User: Which surface of DaaA, the transcriptional regulator of the F1845 fimbrial adhesin operon in Enterobacteriaceae, does this 78-residue minibinder cover?

Target: MNSSDLYLSKKHGRTLSPGKMSESQFWLLAEISPVHSEKVLNALRDFLVLGYTRREACERHEVSQGYFSGALGRIQRTHQAVNRLVPFYISEAGIPYTG

Starting binder: NLLELTREDAIMIILAALALAILLYRYRRNEGVTPARTKRTIRIAISEVRKALRRGKITRAQARRDIAYLRRELRAVQ

Model: It covers a largely hydrophobic surface formed by two helical stretches of the target. One supplies Trp27, Leu28, Leu29 and Ile32, and the other Val82, Leu85, Val86 and Tyr89, with polar Ser24, Gln25, Glu31 and Asn83 alongside. The binder's first helix spans both stretches, while its second meets the one around target Leu28.

All structures and outcomes here are computed, with each verdict resting on a predicted interface and not on an experiment. Each trial mutates the template, meaning the best binder so far.

User: What does leucine 15 to lysine do in the first helix?

Model: The variant ranks lower. Binder Leu15 nestles among target Gln25, Leu28, Leu29, Ile32 and Val82. The model cannot place the lysine variant reliably, plausibly because burying a charge among mostly nonpolar side chains is costly.

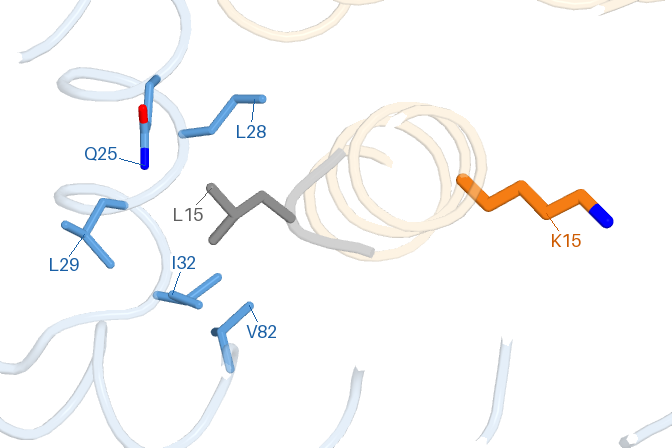
Leucine 15 to lysine, overlaid on the template's pose, with the old side chain gray, the new one orange, and target Gln25, Leu28, Leu29, Ile32 and Val82 blue. In every panel, a dashed line is a polar contact in that particular model; the text goes by what most predictions agree on, which may be fewer bonds.

User: And leucine 15 to valine with leucine 18 to glutamate?

Model: This is expected to be a weaker binder. Both leucines touch target Ile32 in the template, and the variant has no dependable placement. Valine may underfill the hydrophobic site, and glutamate brings a charge to it, but their effects cannot be separated.

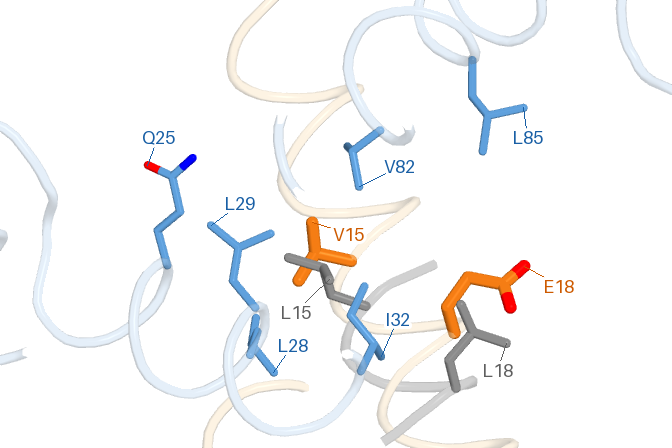
Leucine 15 to valine and leucine 18 to glutamate, with target Leu28, Ile32, Val82 and Leu85.

User: What about leucine 15 to histidine plus leucine 23 to lysine?

Model: The modelled interface deteriorates. Binder Leu23 rests against target Glu31, with which lysine could in principle pair, but the docking is too uncertain to tell. The polar histidine ring may be a poor substitute for binder Leu15.

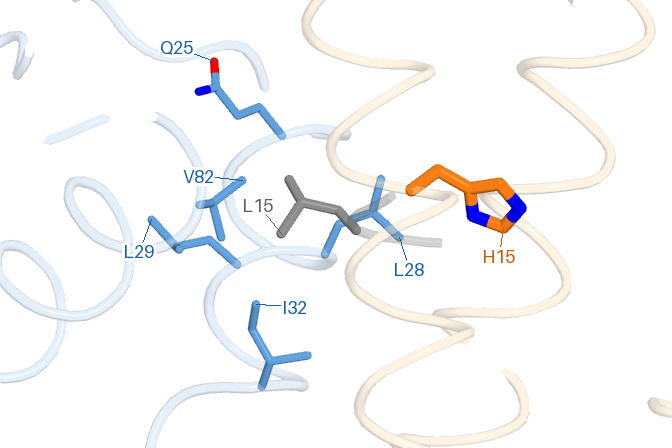
Leucine 15 to histidine beside target Gln25, Leu28, Leu29, Ile32 and Val82.

User: How does isoleucine 14 to tyrosine fare?

Model: By the model, it is less likely to bind. On the binder's first helix, Ile14 fits against target Val82, Leu85, Val86 and Tyr89. No trustworthy arrangement emerges with tyrosine, whose ring may be too bulky for that patch.

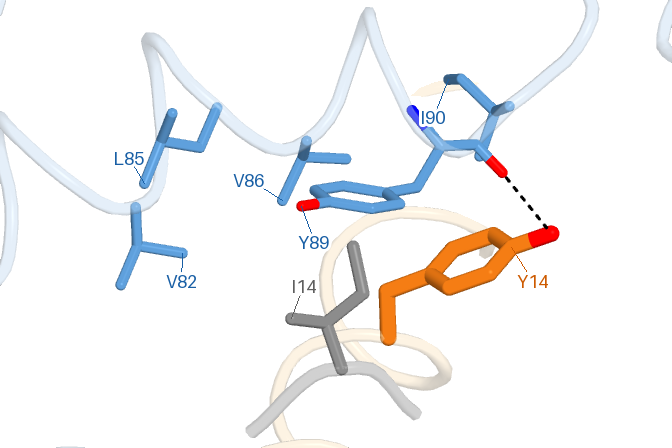
Isoleucine 14 to tyrosine, shown with target Val82, Leu85, Val86 and Tyr89.

User: Suppose the mutations are arginine 7 to threonine and leucine 23 to glutamate?

Model: That pair ranks lower. In the template, binder Arg7 hydrogen-bonds to target Asn83. Threonine may be too short to do so, and the new glutamate could repel target Glu31, though the variant's position is too doubtful to confirm either idea.

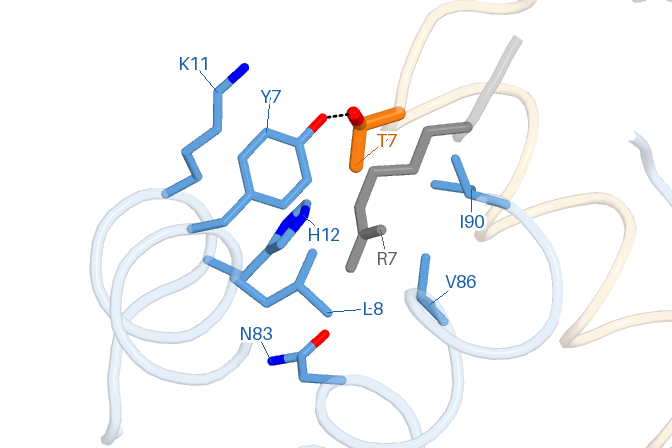
Arginine 7 to threonine near target Asn83, Val86 and Ile90.

User: On the second helix, what comes of isoleucine 44 to phenylalanine with glutamate 48 to serine?

Model: Weaker binding is predicted. Binder Ile44 lies against target Ser24 and Leu28, while binder Glu48 only grazes that serine. Phenylalanine might crowd the site, but the mutations come together and yield no reliable complex to inspect.

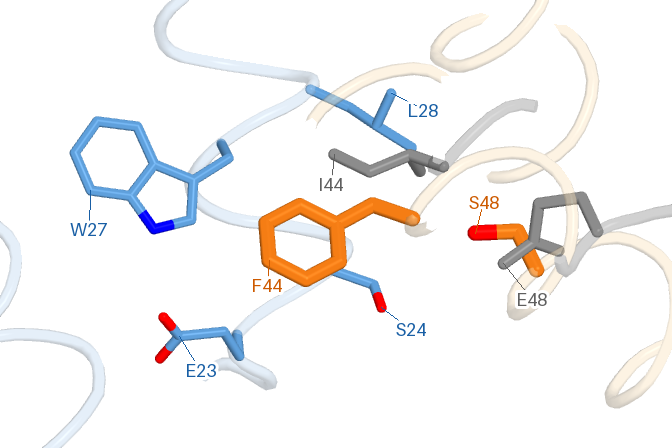
Isoleucine 44 to phenylalanine and glutamate 48 to serine, with target Ser24, Trp27 and Leu28.

User: What if isoleucine 14 to tyrosine accompanies leucine 15 to phenylalanine?

Model: The model finds binding less likely. The original side chains together reach both target stretches, and with two aromatic rings the binder has no settled position. Crowding is plausible, although tyrosine alone already ranks lower, leaving the effect of phenylalanine unknown.

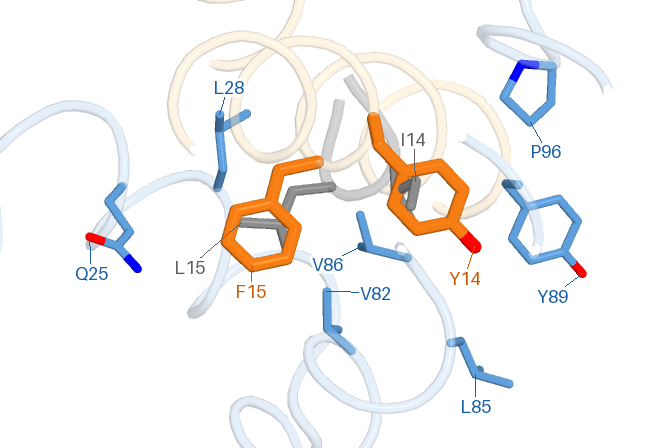
Isoleucine 14 to tyrosine and leucine 15 to phenylalanine among target Leu28, Val82, Val86 and Tyr89.

User: And arginine 7 to lysine?

Model: It ranks about the same, so the template stays. Lysine keeps the positive charge and can donate hydrogen bonds, but the uncertain geometry leaves open whether it inherits the bond to target Asn83.

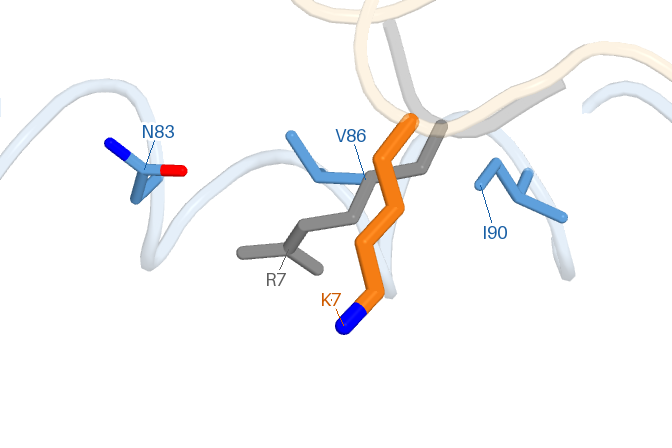
Arginine 7 to lysine alongside target Asn83, Val86 and Ile90.

User: What happens with leucine 3 to phenylalanine?

Model: Predicted binding is essentially unchanged. This position lies in a binder loop, where neither side chain keeps in contact with the target.

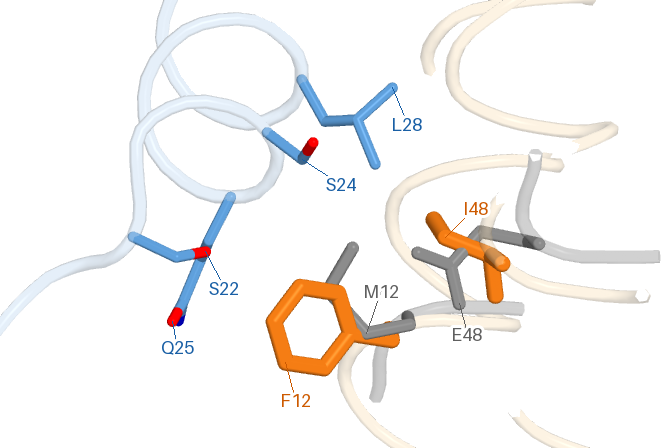
Methionine 12 to phenylalanine and glutamate 48 to isoleucine, with target Ser22, Ser24, Gln25 and Leu28.

User: How about methionine 12 to phenylalanine with glutamate 48 to isoleucine, the trial preceding that loop mutation?

Model: Here the modelled interface deteriorates. Binder Met12 contacts target Ser24 and Gln25, with binder Glu48 nearby. A rigid ring and a branched nonpolar side chain may suit this polar edge poorly, but the variant cannot be placed with confidence. Neither this pair nor leucine 3 to phenylalanine is carried forward.

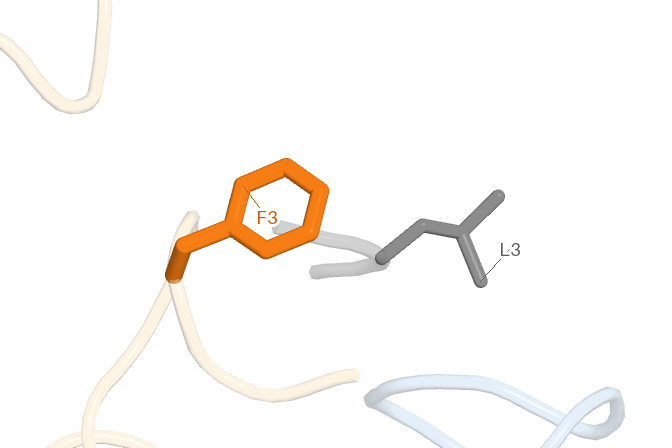
Leucine 3 to phenylalanine, with the old binder overlaid on the new pose and no target residue near enough to draw.

User: What follows from alanine 10 to isoleucine with leucine 23 to glycine?

Model: The variant ranks far higher and becomes the template. In the binder's first helix, Ala10 only brushes target Val86 and Ile90, whereas isoleucine packs against both. Binder Gly23 gives up most of the contact with target Glu31. The binder also shifts, and its Leu15 loses touch with target Ile32. Fuller hydrophobic packing and room to resettle may both help, so neither mutation gets sole credit.

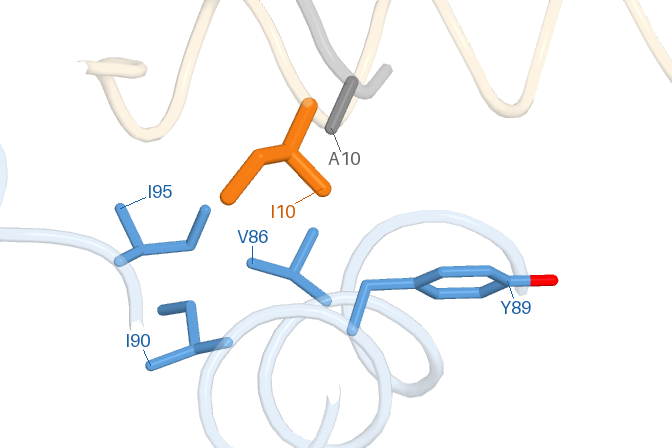
Alanine 10 to isoleucine beside target Val86, Tyr89 and Ile90.

User: On that template, what does isoleucine 11 to tyrosine do?

Model: The modelled interface improves greatly, and the mutation is kept. Binder Ile11 contacts target Val86, while tyrosine lies against target Gln25, His79, Val82 and Asn83 and hydrogen-bonds to Gln25 and His79. Its long ring and polar tip seem suited to linking the two stretches.

Elsewhere, binder Leu15 regains target Ile32, and binder Thr41 and Glu48 form hydrogen bonds to target Glu31 and Ser24, respectively. Binder Arg7 loses its bond to target Asn83, and binder Met12 leaves target Ser24.

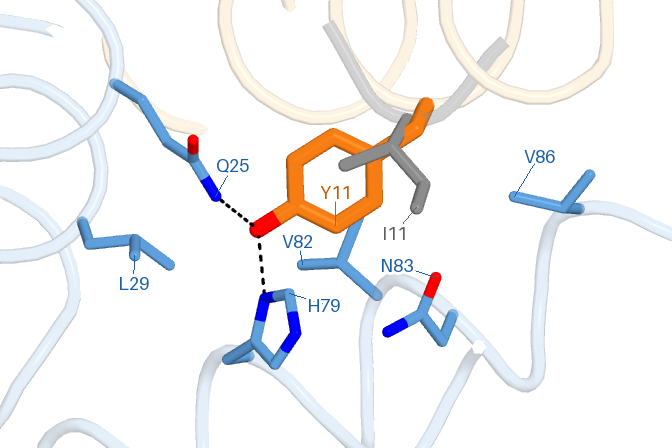
Isoleucine 11 to tyrosine among target Gln25, His79, Val82 and Asn83.

User: And isoleucine 44 to alanine?

Model: This is expected to be a much stronger binder, and it becomes the template. Alanine still touches target Ser24 and Leu28 but drops the isoleucine's contact with target Trp27. Binder Arg26 and Arg40 gain salt bridges to target Glu31 and Glu38, respectively, and binder Thr41 settles against target Glu31, although binder Leu15 leaves target Gln25. A small side chain probably lets the second helix seat better, which also fits the lower rank of the pair containing phenylalanine here.

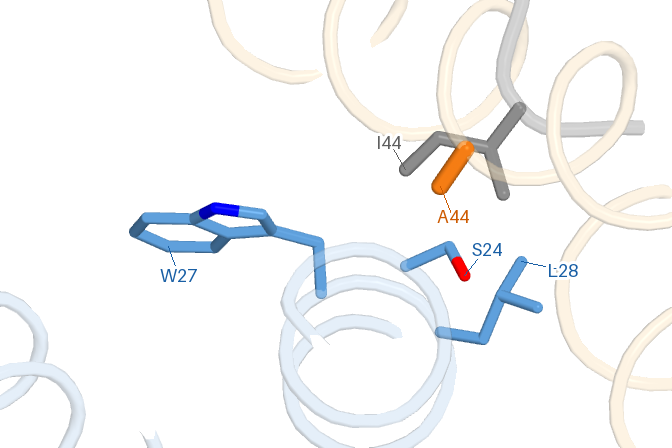
Isoleucine 44 to alanine opposite target Ser24, Trp27 and Leu28.

User: How does isoleucine 22 to alanine compare?

Model: It ranks about level, and the template keeps isoleucine. Binder Ile22 leans on target Ile32, while alanine only skims target Glu31 and Ile32. That packing appears dispensable.

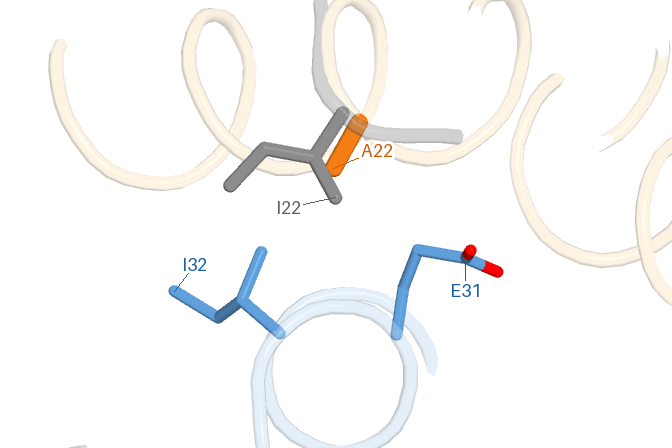
Isoleucine 22 to alanine near target Glu31 and Ile32.

User: What about leucine 3 to glutamate?

Model: By the model, binding is about as likely as before. The binder's loop leucine has only a glancing contact with target Pro96, and glutamate makes no lasting contact. The template stands.

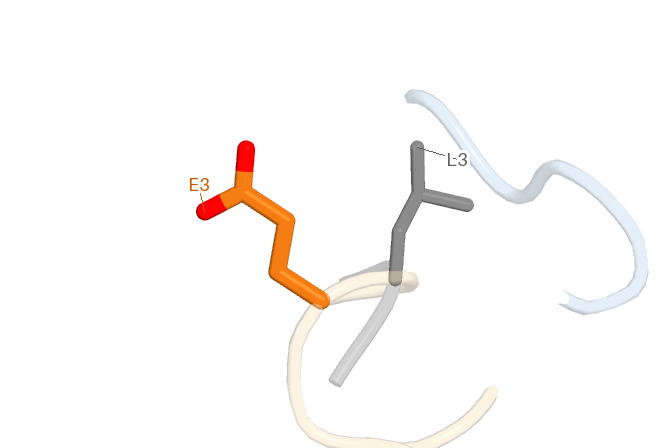
Leucine 3 to glutamate, with the old binder overlaid on the new pose and no target residue within drawing range.

User: What is the result of tyrosine 11 to asparagine with lysine 51 to tyrosine?

Model: The modelled interface deteriorates sharply. Asparagine hydrogen-bonds to target Asn83 but loses the ring's packing and the bonds to target Gln25 and His79. On the second helix, replacing binder Lys51 removes hydrogen bonds to target Ser22 and Ser24, and the new tyrosine finds no steady partner. Either loss could contribute.

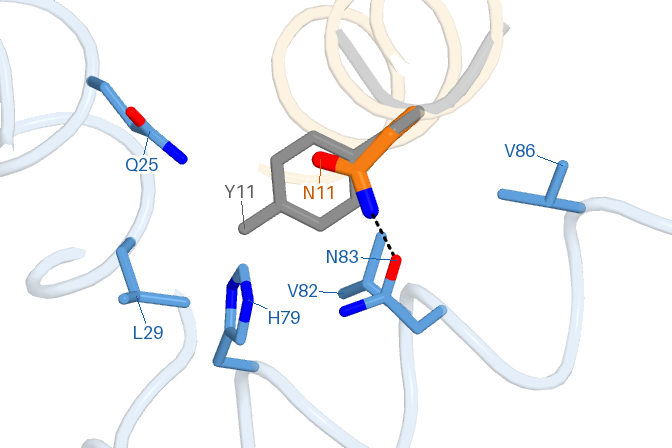
Tyrosine 11 to asparagine, shown with target Gln25, His79, Val82 and Asn83.

User: And glutamate 4 to aspartate?

Model: The ranking hardly moves, so the mutation is not kept. It shortens an acidic side chain in a binder loop, and neither version engages the target consistently.

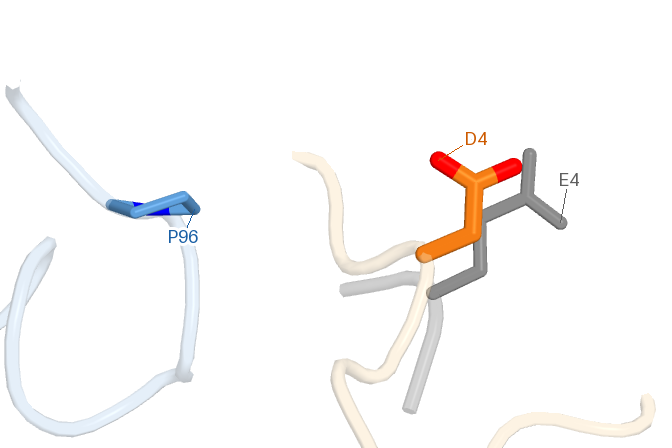
Glutamate 4 to aspartate, with target Pro96.

User: What does glutamate 48 to serine do by itself?

Model: Expected binding stays about the same, as does the template. Binder Glu48 touches and hydrogen-bonds to target Ser24, whereas serine scarcely reaches target Ser24 and Leu28. Binder Lys51 also loses its bonds to target Ser22 and Ser24, while binder Leu15 recovers target Gln25. These edge hydrogen bonds therefore seem expendable, suggesting that losing binder Tyr11 matters more in the asparagine trial.

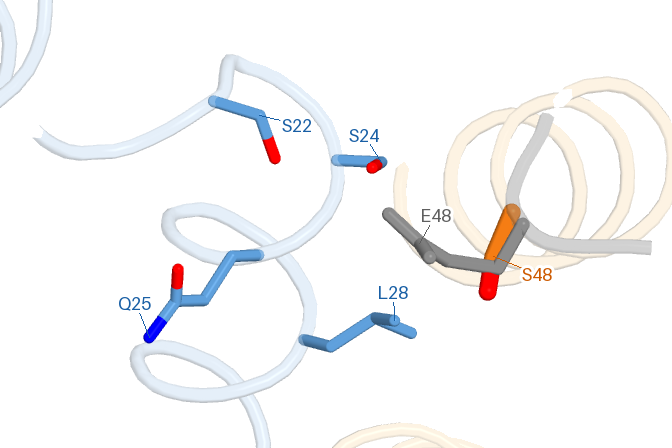
Glutamate 48 to serine beside target Ser22, Ser24, Gln25 and Leu28.

User: How about leucine 15 to lysine with arginine 37 to histidine?

Model: The model rates this far less likely to bind. In the template, binder Leu15 sits among target Leu28, Leu29, Ile32 and Val82, and binder Arg37 forms salt bridges with target Glu31 and Glu38. The variant has no credible docking. Lysine presumably brings a charge into the hydrophobic site again, and the shorter, mostly neutral histidine is unlikely to preserve those bridges.

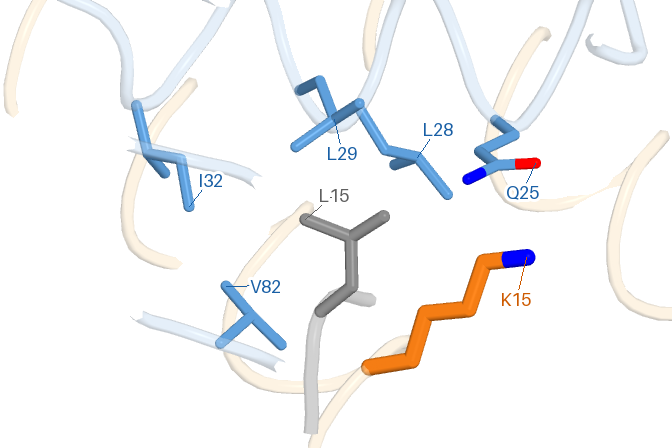
Leucine 15 to lysine, overlaid on the template's pose, with target Leu28, Leu29, Ile32 and Val82.

User: Which design ranks highest overall?

Model: The one combining alanine 10 to isoleucine, leucine 23 to glycine, isoleucine 11 to tyrosine and isoleucine 44 to alanine. It ranks far above the start, and its interface is predicted with confidence.

Final binder: NLLELTREDIYMIILAALALAIGLYRYRRNEGVTPARTKRTIRAAISEVRKALRRGKITRAQARRDIAYLRRELRAVQ

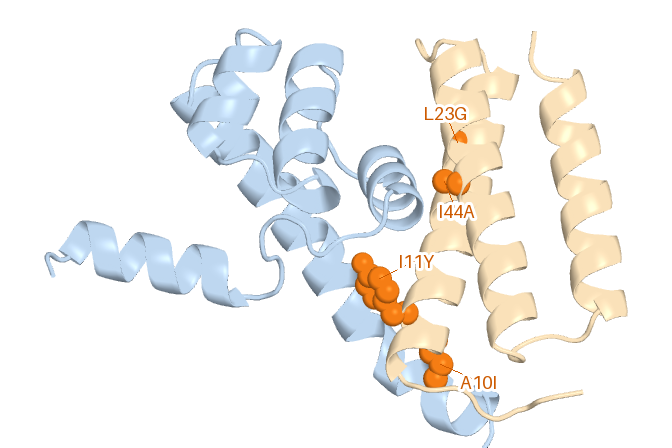
The final complex, with the target pale blue, the binder pale orange and side chains that differ from the start as orange spheres.

User: What does this target want from a binder?

Model: The predictions favor an aliphatic core on the first helix, with binder Leu15 against target Leu28, Leu29, Ile32 and Val82, and binder Ile14 against target Val82, Leu85, Val86 and Tyr89. Binder Tyr11 adds a ring and hydrogen bonds to target Gln25 and His79. Binder Ile10 extends the packing to target Ile90, though its benefit is seen only together with binder Gly23.

On the second helix, they favor a small residue at binder position 44, facing target Ser24 and Leu28. Binder Arg26, Arg37 and Arg40 complement target Glu31 and Glu38, although no trial isolates them. Binder positions 3, 4, 22 and 48 tolerate the single mutations tried, as does position 7 with lysine.

The predictions argue against a charge at binder position 15 and tyrosine at 14. Less directly, the paired mutations caution against other replacements for binder Leu15, a large ring at 44 and a short polar side chain at 11.